Q: What surface does the binder cover on this target, a response regulator receiver protein from Natrialbaceae?

Target: MIDRSKAAEPADVLLVEPSDERARRTRDGFLDIGSTTIHEVSDGDEALAFLEGRDEYADAPAPCLVMLRLELPGPDGLDVLERMAERTDLSRIPVVVTVDDPDDDVVTDAYKRGANAVLPTPSDPAALAETMERVAEFWIATARLPNRIDRL

Starting binder: SAREFFDWAIRQYPGMKELIEELMALADEADDDDDYDLEKVKAILAAYRELFPLYLQYKDEQNQ

Predicted structure:
Amino acid sequence: MIDRSKAAEPADVLLVEPSDERARRTRDGFLDIGSTTIHEVSDGDEALAFLEGRDEYADAPAPCLVMLRLELPGPDGLDVLERMAERTDLSRIPVVVTVDDPDDDVVTDAYKRGANAVLPTPSDPAALAETMERVAEFWIATARLPNRIDRL
Amino acid sequence: SAREFFDWAIRQYPGMKELIEELMALADEADDDDDYDLEKVKAILAAYRELFPLYLQYKDEQNQ
Repeated sequence: MIDRSKAAEPADVLLVEPSDERARRTRDGFLDIGSTTIHEVSDGDEALAFLEGRDEYADAPAPCLVMLRLELPGPDGLDVLERMAERTDLSRIPVVVTVDDPDDDVVTDAYKRGANAVLPTPSDPAALAETMERVAEFWIATARLPNRIDRL
Repeated sequence: SAREFFDWAIRQYPGMKELIEELMALADEADDDDDYDLEKVKAILAAYRELFPLYLQYKDEQNQ
């Protein structure tokens, strides 16, 4: 699986990012990774609705990766992480957190709530896209995990 | 490729060999199993959390 030299399977990514420009740069970083569908939401309520399959997201796929901006209106990124950790089906999904101004307490809290990576958000748009390319290469192409809800 | 990275990681940090071997075994098991054990998934995610910073280092050294 991990070492196989074949195209990545189609992947659904949830991107939680209020900034249209940052969302665009993140999409740019993911373009080189196989068939990837990026589902964009701009706040914590929408993120939770998507993840929980509520409202207009009843038919949304389970994402294989969540890209989570920590600084969100309403439920912030730490709140989203906590809600994901509380549900078995959601705690299986890797989460990469971006933080504009990380400090030790925030970084510690994010990891304690289940983040798999906490990255400072690059201010330069090209650096942001390059960072997101690395994220995609690792978390989608290299570190595949089941992204489906339990089928017991 | 994932194998090239894992080989690099073991060369740079020989202590990572055991973690990487366990990760590959767990990942193969999970890929073949429709009833994924939460404990196994958490172990896989914990291993990937450890490896991601090394992956960033690896890519920087490859002069991408």

A: A patch of helices, strands and loops toward the target's C-terminus, mixing hydrophobic and charged side chains. Mutations are always in the binder, and residues numbered above 64 are always the target's. All structures and binding outcomes here are computed, not measured.

Q: Would I regret ordering tryptophan in place of Val41 and tyrosine in place of Phe52?

A: Probably; predicted binding gets much worse. On the binder's third helix, Val41 rests against Arg92, and Phe52 fills a hydrophobic pocket of Ala117, Leu119, Val135, Phe138 and Trp139. The mutant has no reliable pose, so crowding is only a guess.

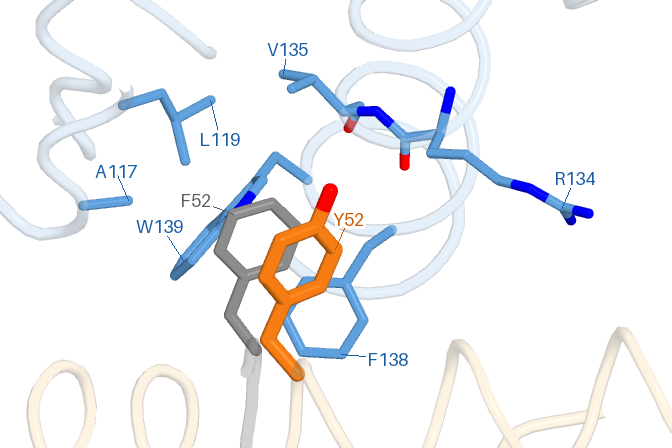
Tyrosine (orange) in place of Phe52 (gray), with target residues including Leu119, Phe138 and Trp139 (blue). Each close-up shows one of several predicted models, with close polar atoms joined by dashes; only those that persist from model to model count as bonds in the text.

Q: Is the binder improved by serine in place of Asp37?

A: It appears so; predicted binding improves, and this becomes the working design. Either loop residue only grazes Arg92, so the contacts don't explain the gain.

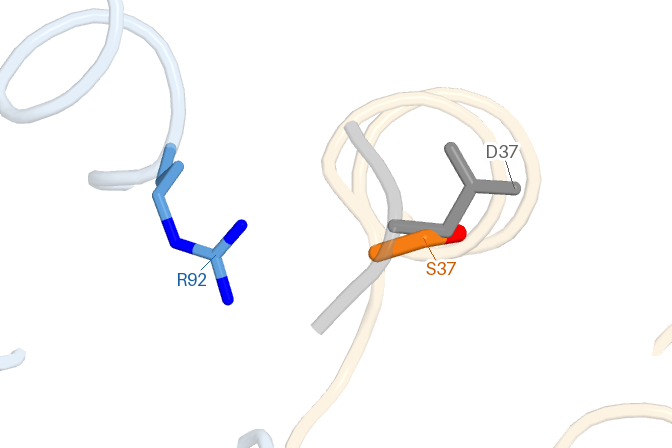
Serine in place of Asp37, with target Arg92.

Q: Does isoleucine in place of Phe52 weaken binding?

A: Yes, greatly, by prediction, and no dependable pose emerges. Isoleucine is hydrophobic too, but its shorter, branched shape presumably cannot fill the pocket as the ring does.

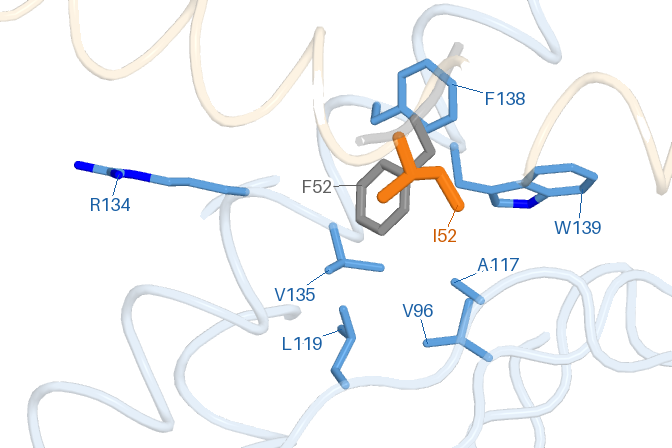
Isoleucine in place of Phe52, with target Leu119, Val135, Phe138 and Trp139.

Q: Would I regret serine in place of Tyr48 and histidine in place of Leu56?

A: Probably; modelled binding falls sharply. In the third helix, Tyr48 lies against Phe138, Trp139 and Ala143, hydrogen-bonding to the Ala143 backbone. Serine loses Ala143, and the binder shifts. Histidine adds hydrogen bonds to Arg134, which leucine merely touches, without rescuing the pair.

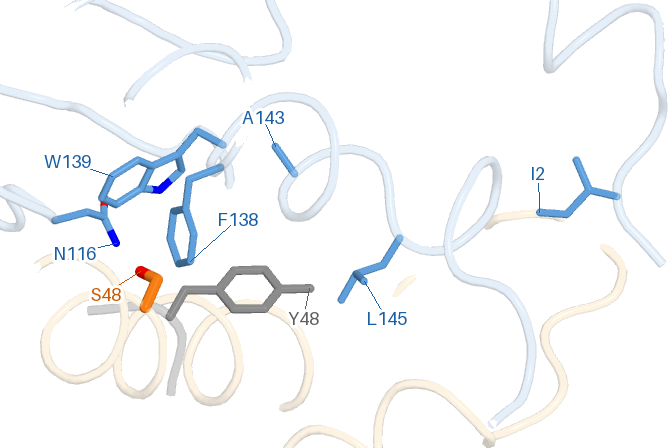
Serine in place of Tyr48, with target Phe138, Trp139 and Ala143.

Q: Does serine in place of Tyr55 improve things?

A: It appears not; predicted binding is far worse. This third-helix tyrosine lies against Glu137 and Phe138 and hydrogen-bonds to Glu137. Serine, probably too short for either job, just brushes Tyr111 in a different pose.

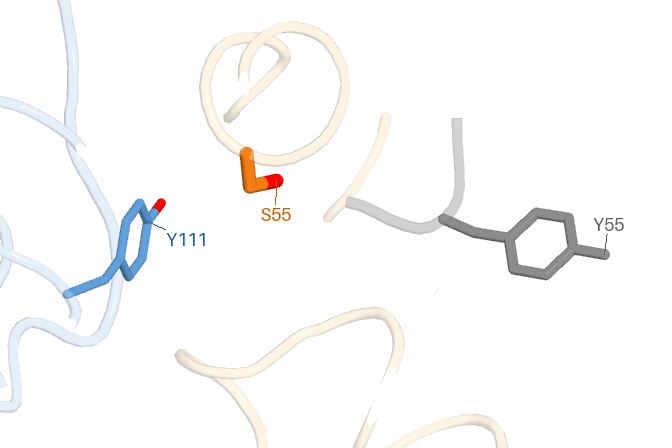
Serine in place of Tyr55, with the old binder laid onto the new pose and target Tyr111.

Q: Is binding weaker with lysine in place of Gln12, valine in place of Ala27, aspartate in place of Leu38 and glutamine in place of Lys42?

A: No, it is predicted stronger, and all four are kept. Asp38 trades packing on Thr88 for a salt bridge with Arg92, and Gln42 hydrogen-bonds to the Ser91 backbone. The pose shifts, with the second helix's Val27 and Asp31 meeting Arg144, while Lys12 makes no lasting contact. Pairing acids with arginines plausibly helps, though no mutation is isolated.

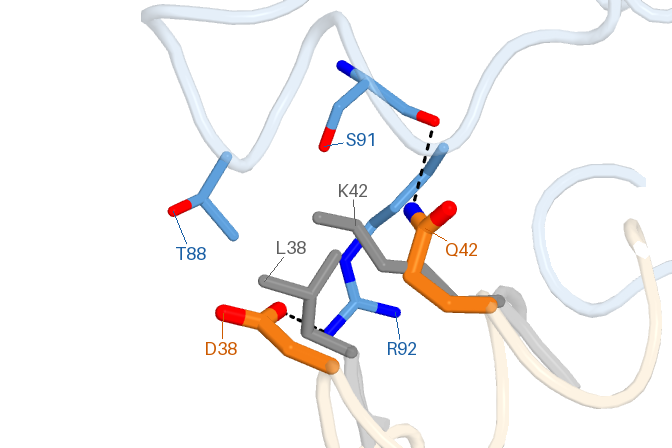
Aspartate in place of Leu38 and glutamine in place of Lys42, with target Thr88, Ser91 and Arg92.

Q: Would I regret glutamate in place of Asp31 and aspartate in place of Tyr36?

A: No, predicted binding improves, and both join the working design. The longer Glu31 keeps the Arg144 salt bridge and reaches Ile149. In the loop, Asp36 retains tyrosine's backbone hydrogen bond to Arg92 and adds a salt bridge to it. Either could account for the gain.

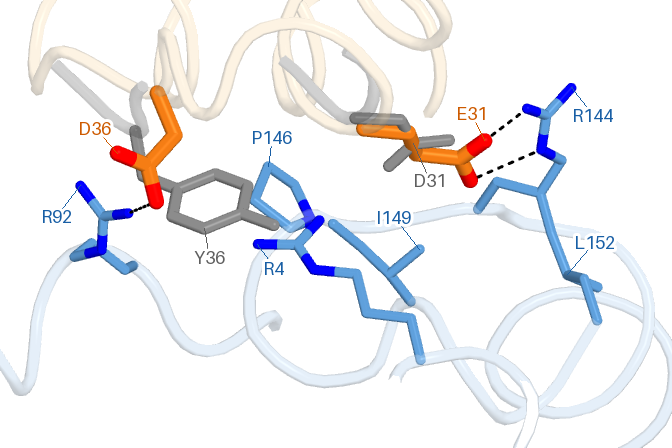
Aspartate in place of Tyr36 and glutamate in place of Asp31, with target Arg92, Arg144 and Ile149.

Q: Is it improved by asparagine in place of Asp34, glutamate in place of Asp38, phenylalanine in place of Tyr48 and methionine in place of Asn63?

A: It appears not; computed binding worsens. Lacking a hydroxyl, Phe48 loses tyrosine's hydrogen bond, now to the Arg144 backbone, and the second helix's salt bridges to Arg144 disappear. Glu38 exchanges the Arg92 salt bridge for a hydrogen bond to Ser91. Positions 34 and 63 remain marginal.

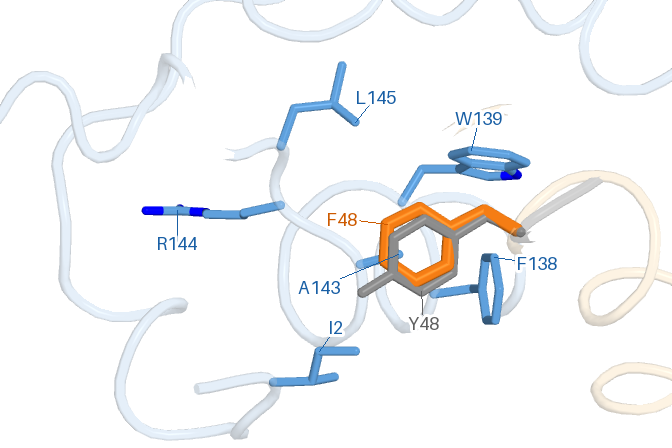
Phenylalanine in place of Tyr48, with target Phe138, Trp139 and Arg144.

Q: Does phenylalanine in place of Ile44 make a weaker binder?

A: Yes, weaker by prediction. This third-helix position touches Pro146, and the ring adds Leu145, but Val27 and Asp28 lose Arg144. The bulk may push the second helix away.

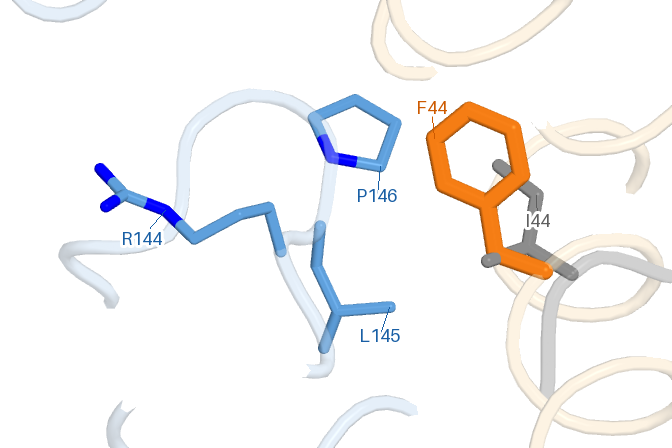
Phenylalanine in place of Ile44, with target Arg144, Leu145 and Pro146.

Q: Would I regret tyrosine in place of Phe6, valine in place of Ala30 and lysine in place of Arg49?

A: No, modelled binding improves, and all three carry forward. In the third helix, Lys49 keeps arginine's contact with Tyr111 and adds Asn116. Val30 meets Ile149 where alanine met Pro146, and the first helix's Tyr6 skims Thr142. Some packing is lost elsewhere, so the source of the gain is unclear.

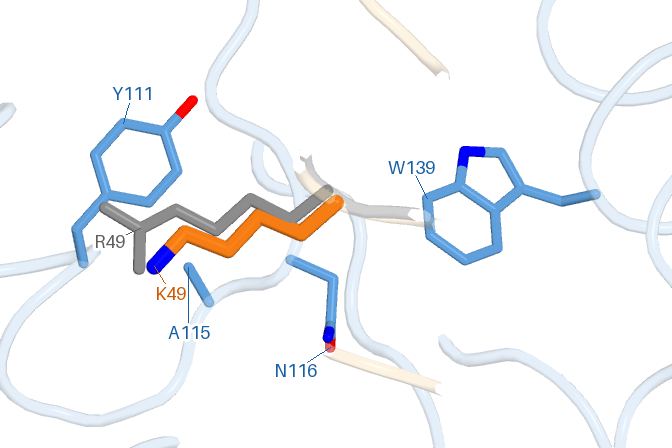
Lysine in place of Arg49, with target Tyr111 and Asn116.

Q: Is it improved by leucine in place of Phe5 and alanine in place of Leu45?

A: It appears not; predicted binding drops steeply. Position 5 hardly reaches Phe138 either way. Leu45, in the third helix, sits against Arg92 and Pro94; alanine loses both, and Gln42's hydrogen bond goes too. A gap at 45 seems the likelier cause.

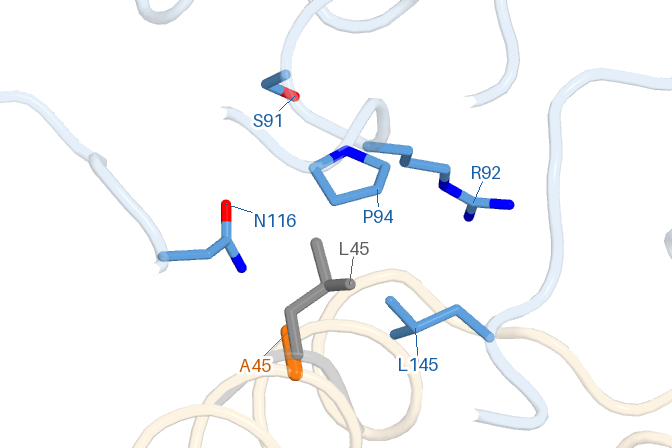
Alanine in place of Leu45, with target Ser91, Arg92 and Pro94.

Q: Do isoleucine in place of Leu51 and tyrosine in place of Phe52 weaken it?

A: Yes, it is predicted weaker. Ile51 touches Phe138 as leucine does, while Tyr52 stays in the pocket but loses Leu119. Its hydroxyl may suit that hydrophobic space poorly.

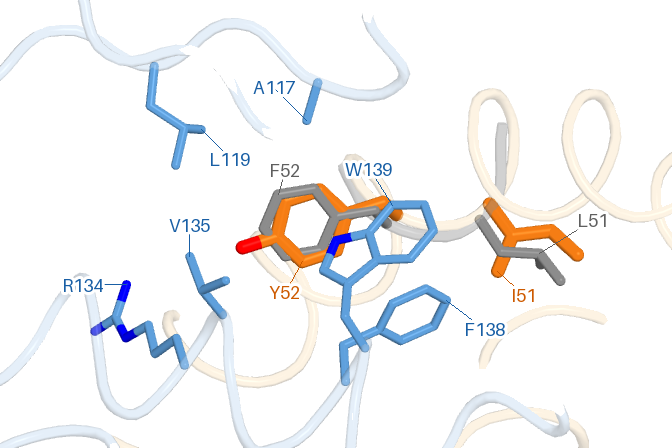
Tyrosine in place of Phe52 and isoleucine in place of Leu51, with target Leu119 and Phe138.

Q: Would I regret tyrosine in place of Val27, histidine in place of Gln42, phenylalanine in place of Tyr48 and leucine in place of Phe52?

A: Probably; computed binding is much worse. Leu52 keeps only Phe138 from the pocket, Phe48 lacks the Arg144 hydrogen bond, and Glu31 loses its salt bridge. Tyr27 bonds to the Arg144 backbone and His42 adds contact with Ser91, apparently without compensating.

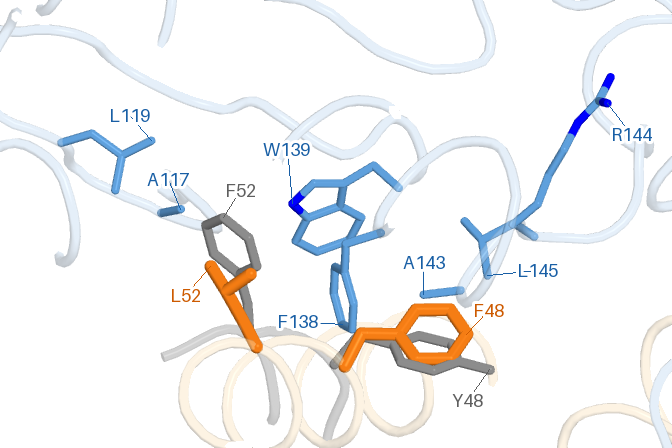
Phenylalanine in place of Tyr48 and leucine in place of Phe52, with target Leu119, Phe138 and Arg144.

Q: Is it improved by asparagine in place of Glu31, leucine in place of Tyr48 and methionine in place of Asn63?

A: It appears not; predicted binding worsens. Neutral Asn31 cannot form the Arg144 salt bridge, and Leu48 gives up Arg144 and Leu145. Position 63 stays peripheral, so the loosened hold on that target loop probably matters most.

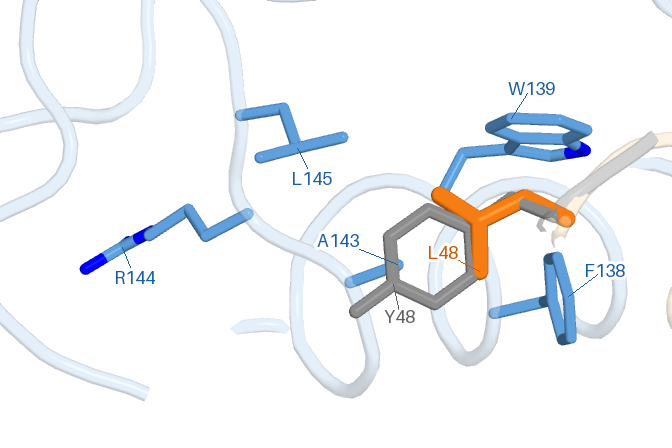
Leucine in place of Tyr48, with target Phe138, Arg144 and Leu145.

Q: Is binding weaker with glutamine in place of Ser37, phenylalanine in place of Tyr48 and histidine in place of Lys49?

A: Yes, far weaker in the model. His49 keeps Tyr111 and bonds to the Asn116 backbone, while Gln37 makes no lasting contact. The pose shifts, and Phe48, Val27 and Glu31 lose Arg144, again suggesting a role for the missing hydroxyl.

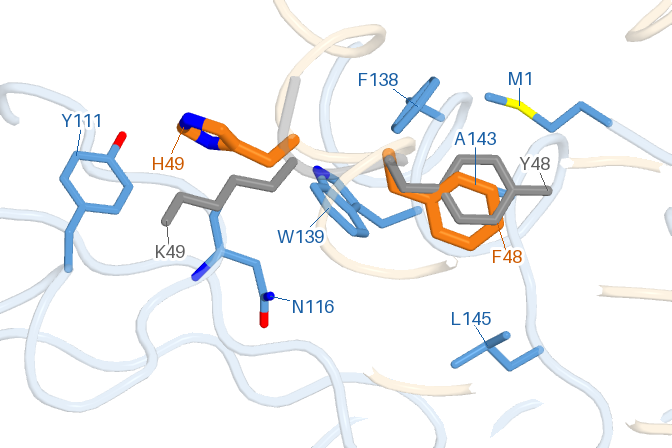
Phenylalanine in place of Tyr48 and histidine in place of Lys49, with target Tyr111, Asn116 and Trp139.

Q: Would I regret phenylalanine in place of Leu45?

A: Probably; predicted binding gets worse. The ring keeps Arg92 and Pro94 and adds Leu145 and Pro146, but Gln42 loses its bond to Ser91. With alanine also faring badly, this site seems to suit a medium-sized side chain.

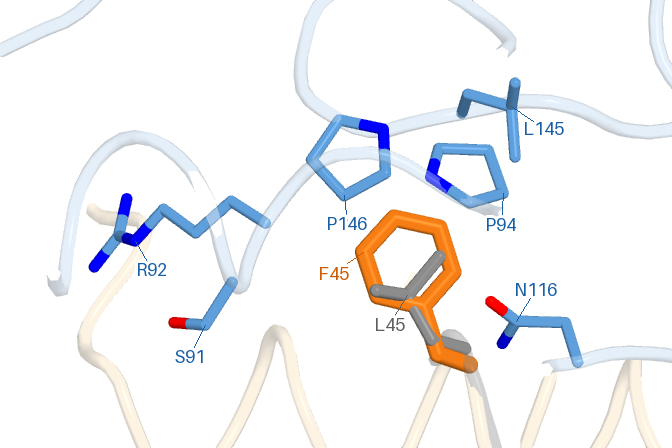
Phenylalanine in place of Leu45, with target Ser91, Arg92, Pro94 and Pro146.

Q: Is it improved by isoleucine in place of Ala2, aspartate in place of Ser37 and methionine in place of Tyr48?

A: It appears not; predicted binding is much worse. The binder's Ile2 gains packing on Thr142, and Asp37 undoes an earlier favorable mutation. Met48 loses Arg144 and Leu145, while Val27 and Glu31 also let go of Arg144. The blame may be shared.

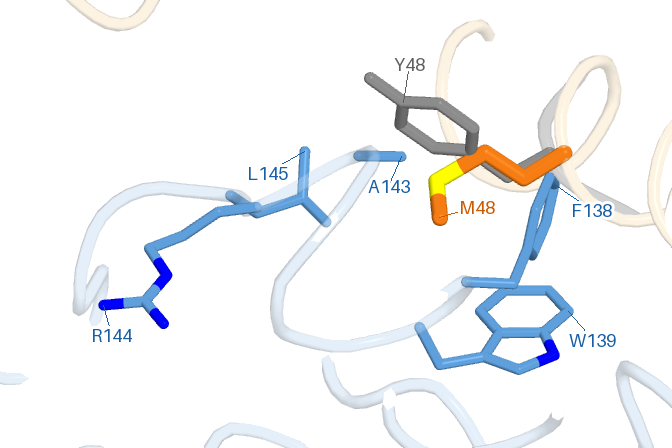
Methionine in place of Tyr48, with target Phe138, Arg144 and Leu145.

Q: Which design comes out best?

A: The working design from round ten, predicted to bind far better than the start, with a confidently modelled interface. It carries Tyr6, Lys12, Val27, Val30, Glu31, Asp36, Ser37, Asp38, Gln42 and Lys49.

Final binder: SAREFYDWAIRKYPGMKELIEELMALVDEVEDDDDDSDEKVQAILAAYKELFPLYLQYKDEQNQ

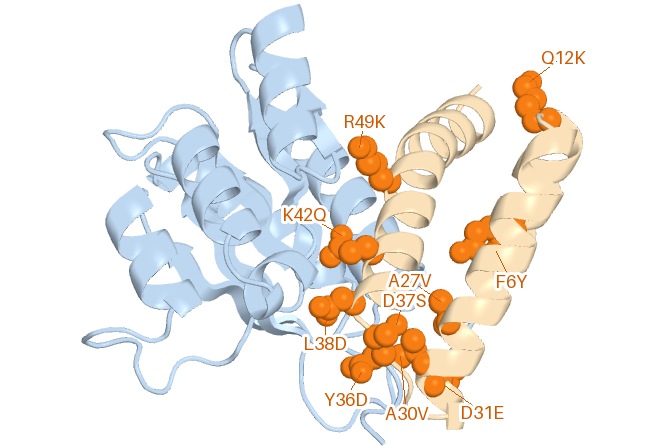
The final complex, with the target pale blue, the binder pale orange and side chains that differ from the start as orange spheres.

Q: What does this target want from a binder?

A: The predictions favor an aromatic core on the third helix: phenylalanine at 52 in the hydrophobic pocket, tyrosine at 55 against Glu137 and Phe138, and tyrosine at 48 bonding to the Arg144 backbone. Every design replacing Tyr48 fares worse, though always alongside other mutations.

Around that core, they favor acids at 36 and 38 for Arg92 and at 28 and 31 for Arg144, valines at 27 and 30 against Ile149, and serine over aspartate at 37. Support for the acids and valines comes only from combined changes. Positions 44 and 45 suit medium aliphatic side chains. The predictions argue against shrinking the core aromatics, adding a hydroxyl at 52, or placing rings at 44 or 45, where new packing comes with lost polar contacts nearby.